# Substitutions in a minibinder against a bacterial PIN domain nuclease

The target was a bacterial PIN domain nuclease.

Target sequence: MGRGGGRENLRGQNRRAHGRAVRILDTDTCIEILRGNRTVIERRAAVLDVVVTTWVTAAELYFGAAVSKAPDGNRTVVDDFLQSTAAIDMDFRAARTFGEIKALLQRRGEMVPDADLLIGAIALARAATLITGNSRHFARMPGLQCEDWIHP

Starting minibinder: MDKELVREARAAFLAGLEEEVASLREQGQSEEVVERYAEDSIEWFENPIRLLAKFFDPDYKPDEE

Here is the predicted structure of the unmutated complex.
């Protein structure tokens, strides 16, 4: 076995700790938590996985606050929710996944709106399970795992 | 809910959707694919508005028609 020489390299050989499974909340599930849906809240409290949402959902929640009758107060509600439920950004893996899946679906004639593709690509890039009550939109994305907390 | 803002957003969305549909037809997609894409896109636009209203404006009633 040679040693040698790579200087750090770091070819990153630290493949240790398998991360905990990650669950990503879609906007519908976040809305049910905000509405006080006990089934969803209890289900969230029972999982041991890391639970997050996406910047796409965060943008939708801020839009809802902005068009509401009390935009400043509702923005604060969204701010507080996102302090307890982190929103993750798209990274280069998710962007690559998005472009590849969009092209694949286009070749098959199976179109999905860009917002759904963004959310699904983030989930795929993170090997996360997407928590959504509307799995029909996401069923067209190969390999995406979905779970429904709203209609168990 | 500010109905003028939602109406303006809907108009912009529909204009963009019209361009996407024209592009799909130029690519030779069947009318079945084009119609499904448009229906899914419209649901994608409207569903979050209805969903957000459940919390942010529970009295919101979208117009019929």
């Amino acid at each position: 076995m040679g040693r040698g020489g790579g200087r750090e390299n770091l070819r990153g050989q630290n493949r240790r700790a398998h991360g905990r499974a990650v669950r990503i909340l879609d906007t519908d599930t976040c809305i049910e938590i905000l509405r006080g849906n006990r089934t969803v809240i209890e289900r969230r409290a029972a999982v041991l996985d890391v639970v997050v949402t996406t910047w796409v959902t965060a943008a939708e929640l801020y839009f809802g606050a902005a068009v509401s009758k009390a935009p400043d107060g509702n923005r604060t509600v969204v701010d507080d929710f996102l302090q307890s439920t982190a929103a993750i950004d798209m990274d280069f893996r998710a962007a690559r996944t998005f472009g590849e899946i969009k092209a694949l679906l286009q070749r098959r004639g199976e179109m999905v709106p860009d917002a759904d593709l963004l959310i699904g690509a983030i989930a795929l890039a993170r090997a996360a399970t997407l928590i959504t009550g509307n799995s029909r939109h996401f069923a067209r994305m190969p390999g995406l795992q979905c779970e429904d907390w709203i209609h168990p | 809910m500010d109905k003028e803002l939602v109406r303006e957003a809907r108009a912009a969305f529909l204009a963009g959707l019209e361009e996407e549909v024209a592009s799909l037809r130029e690519q030779g997609q069947s009318e079945e694919v084009v119609e499904r894409y448009a229906e899914d896109s419209i649901e994608w636009f409207e569903n979050p508005i209805r969903l957000l209203a459940k919390f942010f404006d529970p009295d919101y009633k979208p117009d019929e028609e």

All structures and effects described here came from computation, and none was measured.

## 1. Leucine 52 to serine

As a variant of the starting design, leucine 52 to serine was predicted to be a weaker binder. The substitution put a small polar group in place of a hydrophobic one in the binder's second helix. Neither design could be placed reliably on the target, so contacts could not explain the decline.

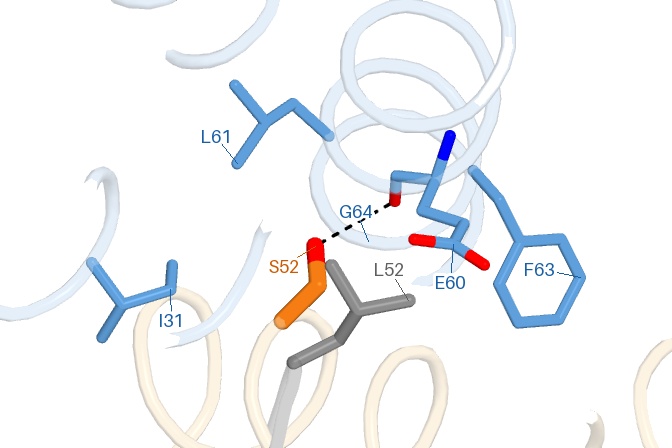
Leucine 52 to serine, with the old side chain gray, the new one orange and target residues, including Leu61, Phe63 and Gly64, blue. Throughout, dashed lines are the polar contacts of just the one model drawn; a bond that most other predictions lack is treated as absent in the text.

## 2. Arginine 36 to asparagine

The arginine 36 to asparagine variant looked neither better nor worse than the parent in predicted binding. The second helix lost a positive charge, but the binder's placement remained uncertain. The starting design stayed the parent.

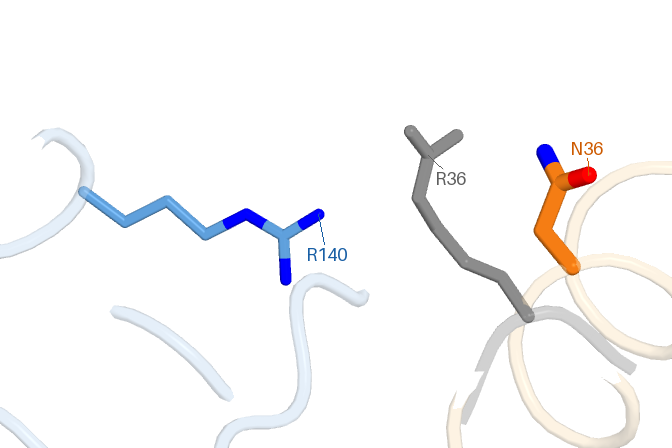
Arginine 36 to asparagine, shown with target Arg140.

## 3. Lysine 54 to glutamate

With lysine 54 changed to glutamate, the binder was expected to grip about as tightly as the parent. This charge reversal in the second helix was not kept. Without a dependable model of either complex, it said little about which charge suited the position.

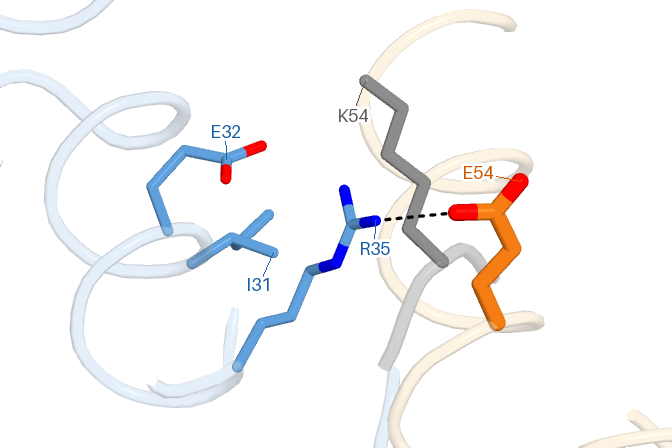
Lysine 54 to glutamate, shown with target Ile31, Glu32 and Arg35.

## 4. Tyrosine 37 to glutamine

Modeling suggested that tyrosine 37 to glutamine loosened binding. An aromatic ring in the second helix gave way to a flexible amide, but both complexes were too uncertain to trace the loss to a contact.

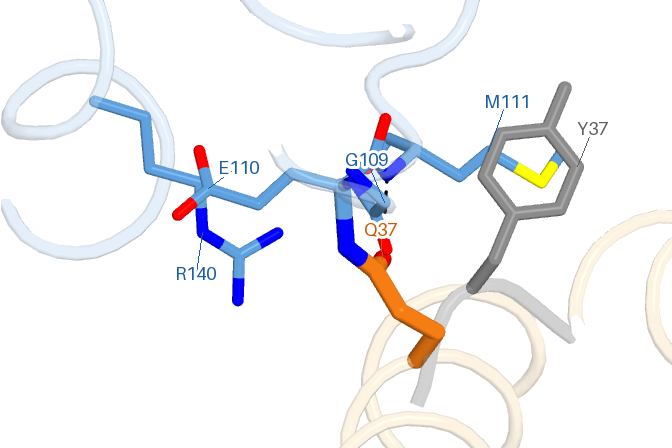
Tyrosine 37 to glutamine, shown with target Gly109, Glu110, Met111 and Arg140.

## 5. Tryptophan 44 to arginine

In the tryptophan 44 to arginine variant, predicted binding was far stronger than in the parent. The binder now took up a well-defined position. From its second helix, Arg44 formed salt bridges with target Asp26, Glu60 and Asp116, hydrogen bonded to Thr27 and rested against Ala115.

PIN domains typically carry clustered acidic residues at their active site. Arginine's long reach and positively charged tip suit such a cluster, whose charge tryptophan cannot offset, and this probably anchored the binder. The variant became the parent.

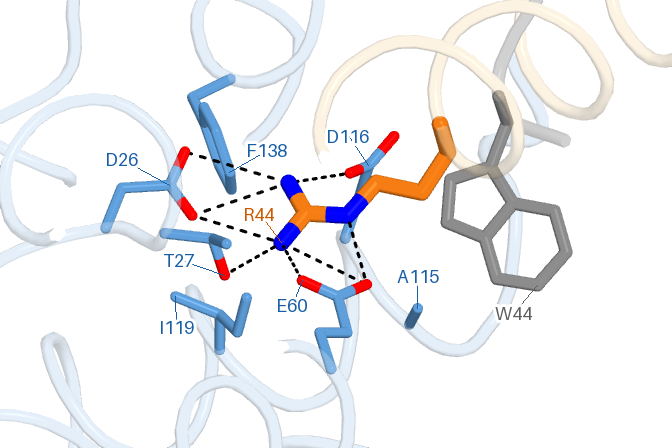
Tryptophan 44 to arginine, shown with target Asp26, Thr27, Glu60, Ala115 and Asp116.

## 6. Serine 41 to phenylalanine

Serine 41 to phenylalanine yielded a much weaker predicted binder than the parent. Ser41, roughly a helical turn from Arg44, had only grazed target Pro113. With phenylalanine there, the binder no longer had a reliable placement, perhaps because the ring was too bulky for the gap.

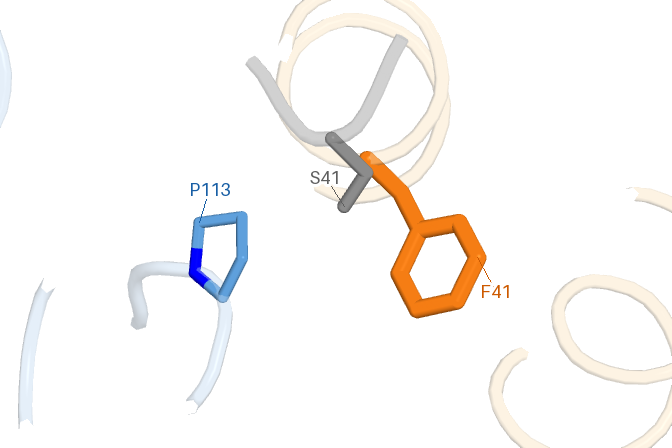
Serine 41 to phenylalanine, shown with target Pro113.

## 7. Lysine 54 to tryptophan

The lysine 54 to tryptophan variant looked far worse than the parent in predicted binding. Both side chains lay against target Arg35, so the contacts did not explain the drop. Lost charge alone was a doubtful cause, since glutamate had made little difference, albeit in a poorly defined complex. The rigid bulk of tryptophan may have mattered more.

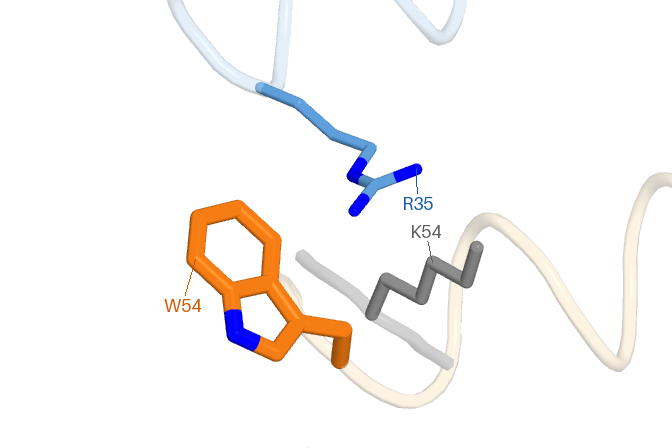
Lysine 54 to tryptophan, shown with target Arg35.

## 8. Serine 41 to asparagine

Once serine 41 became asparagine, the binder was expected to grip more tightly than the parent. Asn41 settled against target Pro113, which serine had scarcely reached. Taken with the phenylalanine result, this suggested a gap with room for a modestly larger side chain but not an aromatic ring. The substitution was carried forward alongside Arg44.

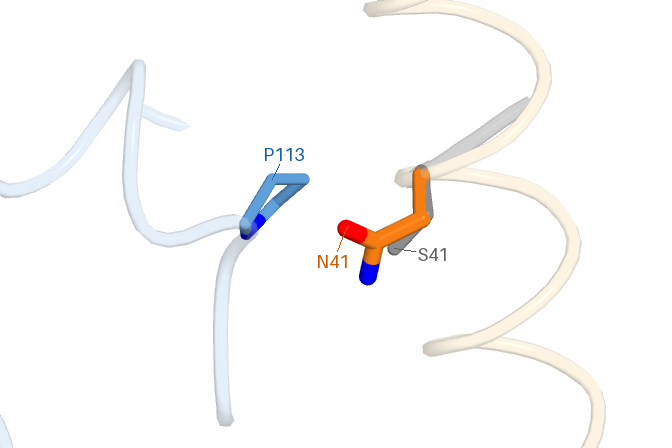
Serine 41 to asparagine, shown with target Pro113.

## 9. Glutamate 43 to valine

The modeled complex suggested that glutamate 43 to valine loosened binding. Glu43, in the second helix, had formed a salt bridge with target Arg136, whereas valine kept no consistent contact. Binder Pro48 also lost its packing against target Thr27. Valine is short, branched near the backbone and less favorable in helices, so it may have disturbed the local fit.

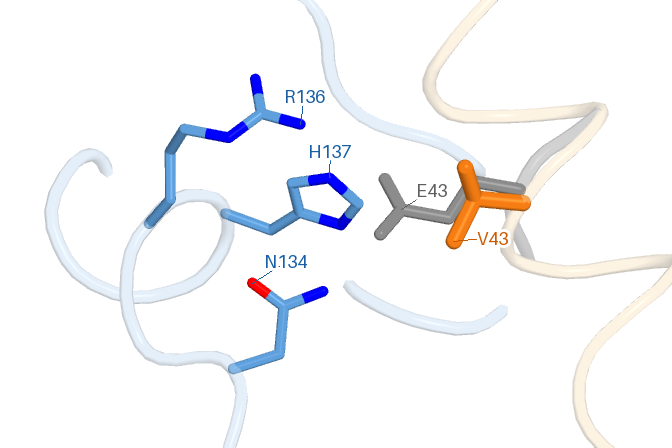
Glutamate 43 to valine, shown with target Asn134, Arg136 and His137.

## 10. Methionine 1 to leucine

In the methionine 1 to leucine variant, the computed association was weaker than in the parent. Met1, in the binder's opening loop, had touched target Gly64, Val67 and Ser68. Leucine kept the latter two but missed Gly64, and binder Leu52 lost its contact with that glycine too. Methionine's longer, unbranched chain probably fitted this surface better.

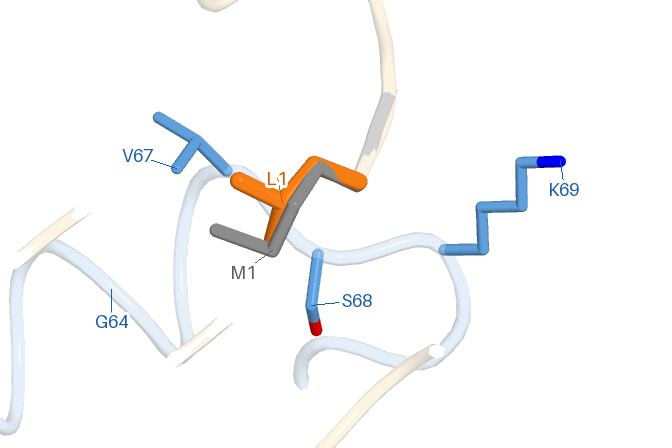
Methionine 1 to leucine, shown with target Gly64, Val67 and Ser68.

## 11. Aspartate 2 to leucine

As a variant of the parent, aspartate 2 to leucine was predicted to bind far more weakly. The backbone of Asp2 had hydrogen bonded to that of target Val67, and the variant could not be positioned with confidence. Leucine has the same backbone groups, so the effect was probably indirect. Aspartate often caps the start of a helix, and it may have held this loop in shape.

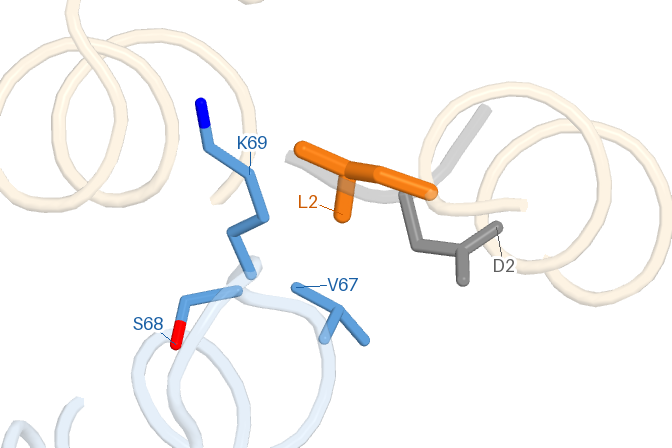
Aspartate 2 to leucine, shown with target Val67, Ser68 and Lys69.

## 12. Proline 48 to leucine

The proline 48 to leucine variant looked like a better binder than the parent in the predictions. Pro48 had rested on target Thr27, whereas Leu48 lay against Glu60, one of Arg44's partners. Binder Arg44 gained packing with target Asp116, and binder Leu52 with target Phe63.

There were apparent costs. Binder Glu20 came near the like-charged target Asp114, while binder Met1, Gln29 and Asp40 lost, respectively, packing with target Gly64, packing with Met111 and a hydrogen bond to His137. Leucine supplies the backbone hydrogen bond donor that proline lacks, so it may have let the second helix settle into a better overall fit. This variant became the parent.

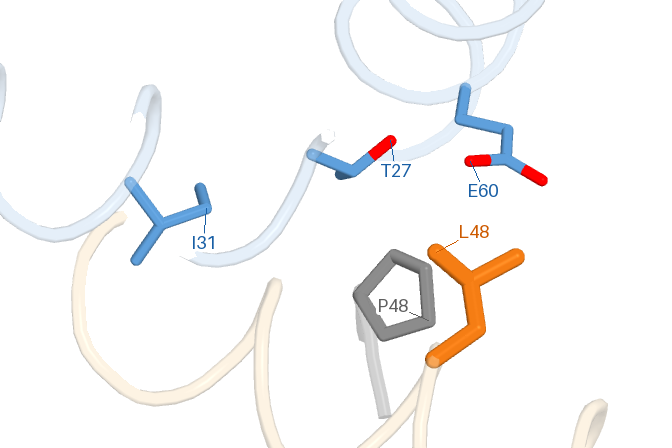
Proline 48 to leucine, shown with target Thr27, Ile31 and Glu60.

## 13. Tyrosine 37 to arginine

With tyrosine 37 changed to arginine, the binder was expected to hold the target more loosely than the parent did. Tyr37 had lain against Met111 and Val112 in a target loop, and arginine traded that packing for a hydrogen bond to the Val112 backbone. Binder Arg36 also lost its hydrogen bond to the target Gly109 backbone, and binder Asp40 its salt bridge with target Arg136.

Relief of the close approach between binder Glu20 and target Asp114 did not compensate. Since glutamine had also fared worse, this loop appeared to favor an aromatic surface over a flexible polar chain.

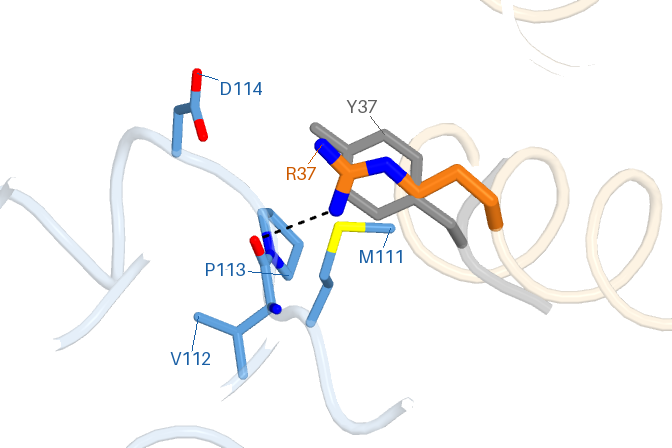
Tyrosine 37 to arginine, shown with target Met111, Val112, Pro113 and Asp114.

## 14. Isoleucine 49 to tyrosine

The modeled complex suggested that isoleucine 49 to tyrosine weakened binding. Both side chains packed against target Phe63 from the second helix, but the variant lost the contact between binder Val6 and target Val67. The larger ring may have nudged the binder's first helix away.

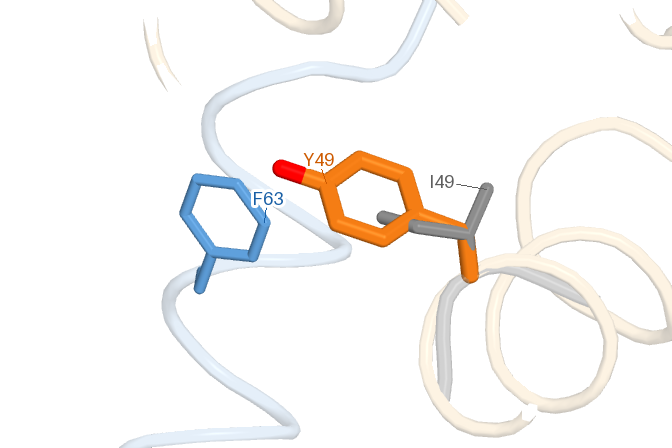
Isoleucine 49 to tyrosine, shown with target Phe63.

## 15. Glutamate 43 to glutamine

In the glutamate 43 to glutamine variant, predicted binding was about as strong as in the parent, which was retained. The salt bridge with target Arg136 disappeared, and glutamine found no lasting partner. That bridge therefore seemed dispensable. Valine's cost, though seen in an earlier parent, more likely reflected its shape or helix preference than the missing charge.

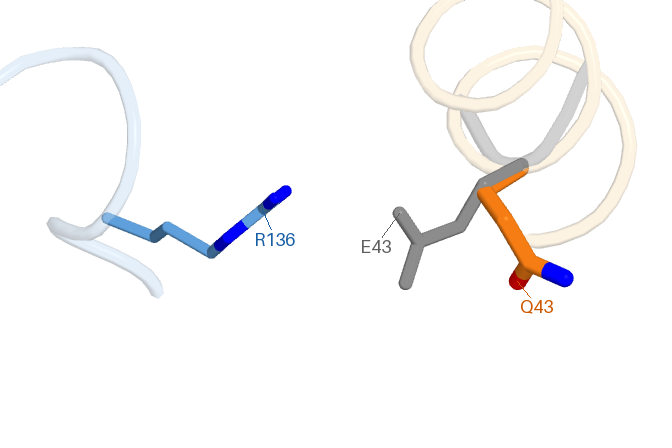
Glutamate 43 to glutamine, shown with target Arg136.

## 16. Alanine 9 to serine

Alanine 9 to serine gave a binder predicted to be about as effective as the parent. Both small side chains touched target Phe63 from the first helix, and the added hydroxyl appeared to be tolerated without benefit. The substitution was not kept.

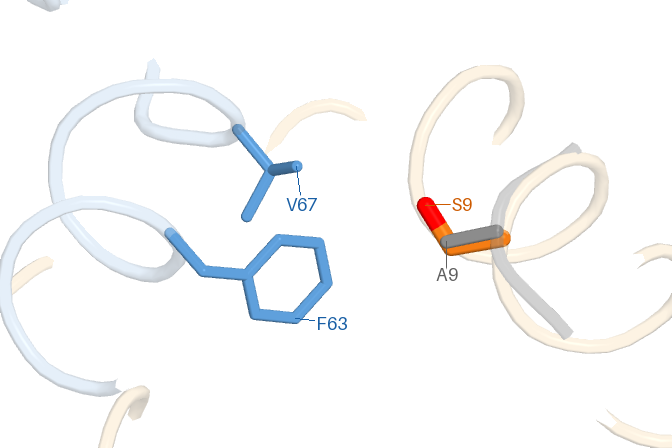
Alanine 9 to serine, shown with target Phe63 and Val67.

## The best design and what the target wanted

The best design came from step 12 and combined tryptophan 44 to arginine, serine 41 to asparagine and proline 48 to leucine. It had a confidently modeled interface and was predicted to bind far better than the starting design.

Final sequence: MDKELVREARAAFLAGLEEEVASLREQGQSEEVVERYAEDNIERFENLIRLLAKFFDPDYKPDEE

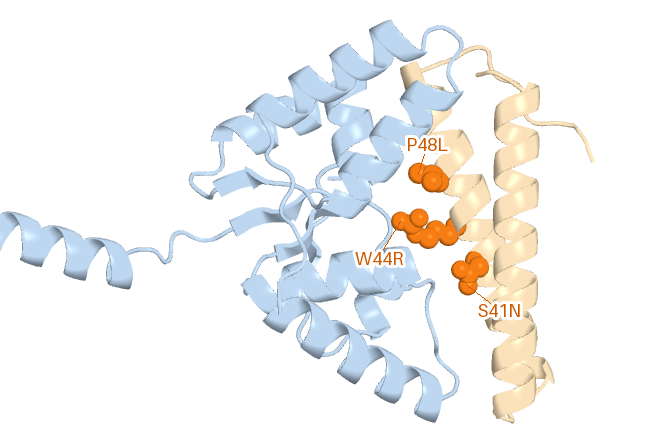
The whole final complex, with the target pale blue, the binder pale orange and the side chains that differ from the start as orange spheres.

Above all, the predictions favored arginine at binder position 44, which paired with target Glu60 and Asp116 in the final complex. Around it, they favored a modestly sized asparagine at 41 against target Pro113, leucine at 48 against Glu60, and aromatic tyrosine at 37 against Met111 and Val112. Binder Asp40 formed salt bridges with target Arg136 and Arg140, though it was never varied.

Hydrophobic side chains carried much of the remaining interface. Binder Ile49 and Leu52 met target Phe63, while the untested Phe55 and Phe56 covered a surface including target Ile31, Leu34, Val77 and Val78. Methionine at 1 and aspartate at 2 were favored beside target Val67, as was lysine at 54, which ended up paired with target Glu32. Position 43 accepted glutamate or glutamine, and position 9 alanine or serine.

The predictions argued against bulky aromatics at 41, 49 and 54, glutamine or arginine at 37, serine at 52, valine at 43, and leucine at either of the first two positions.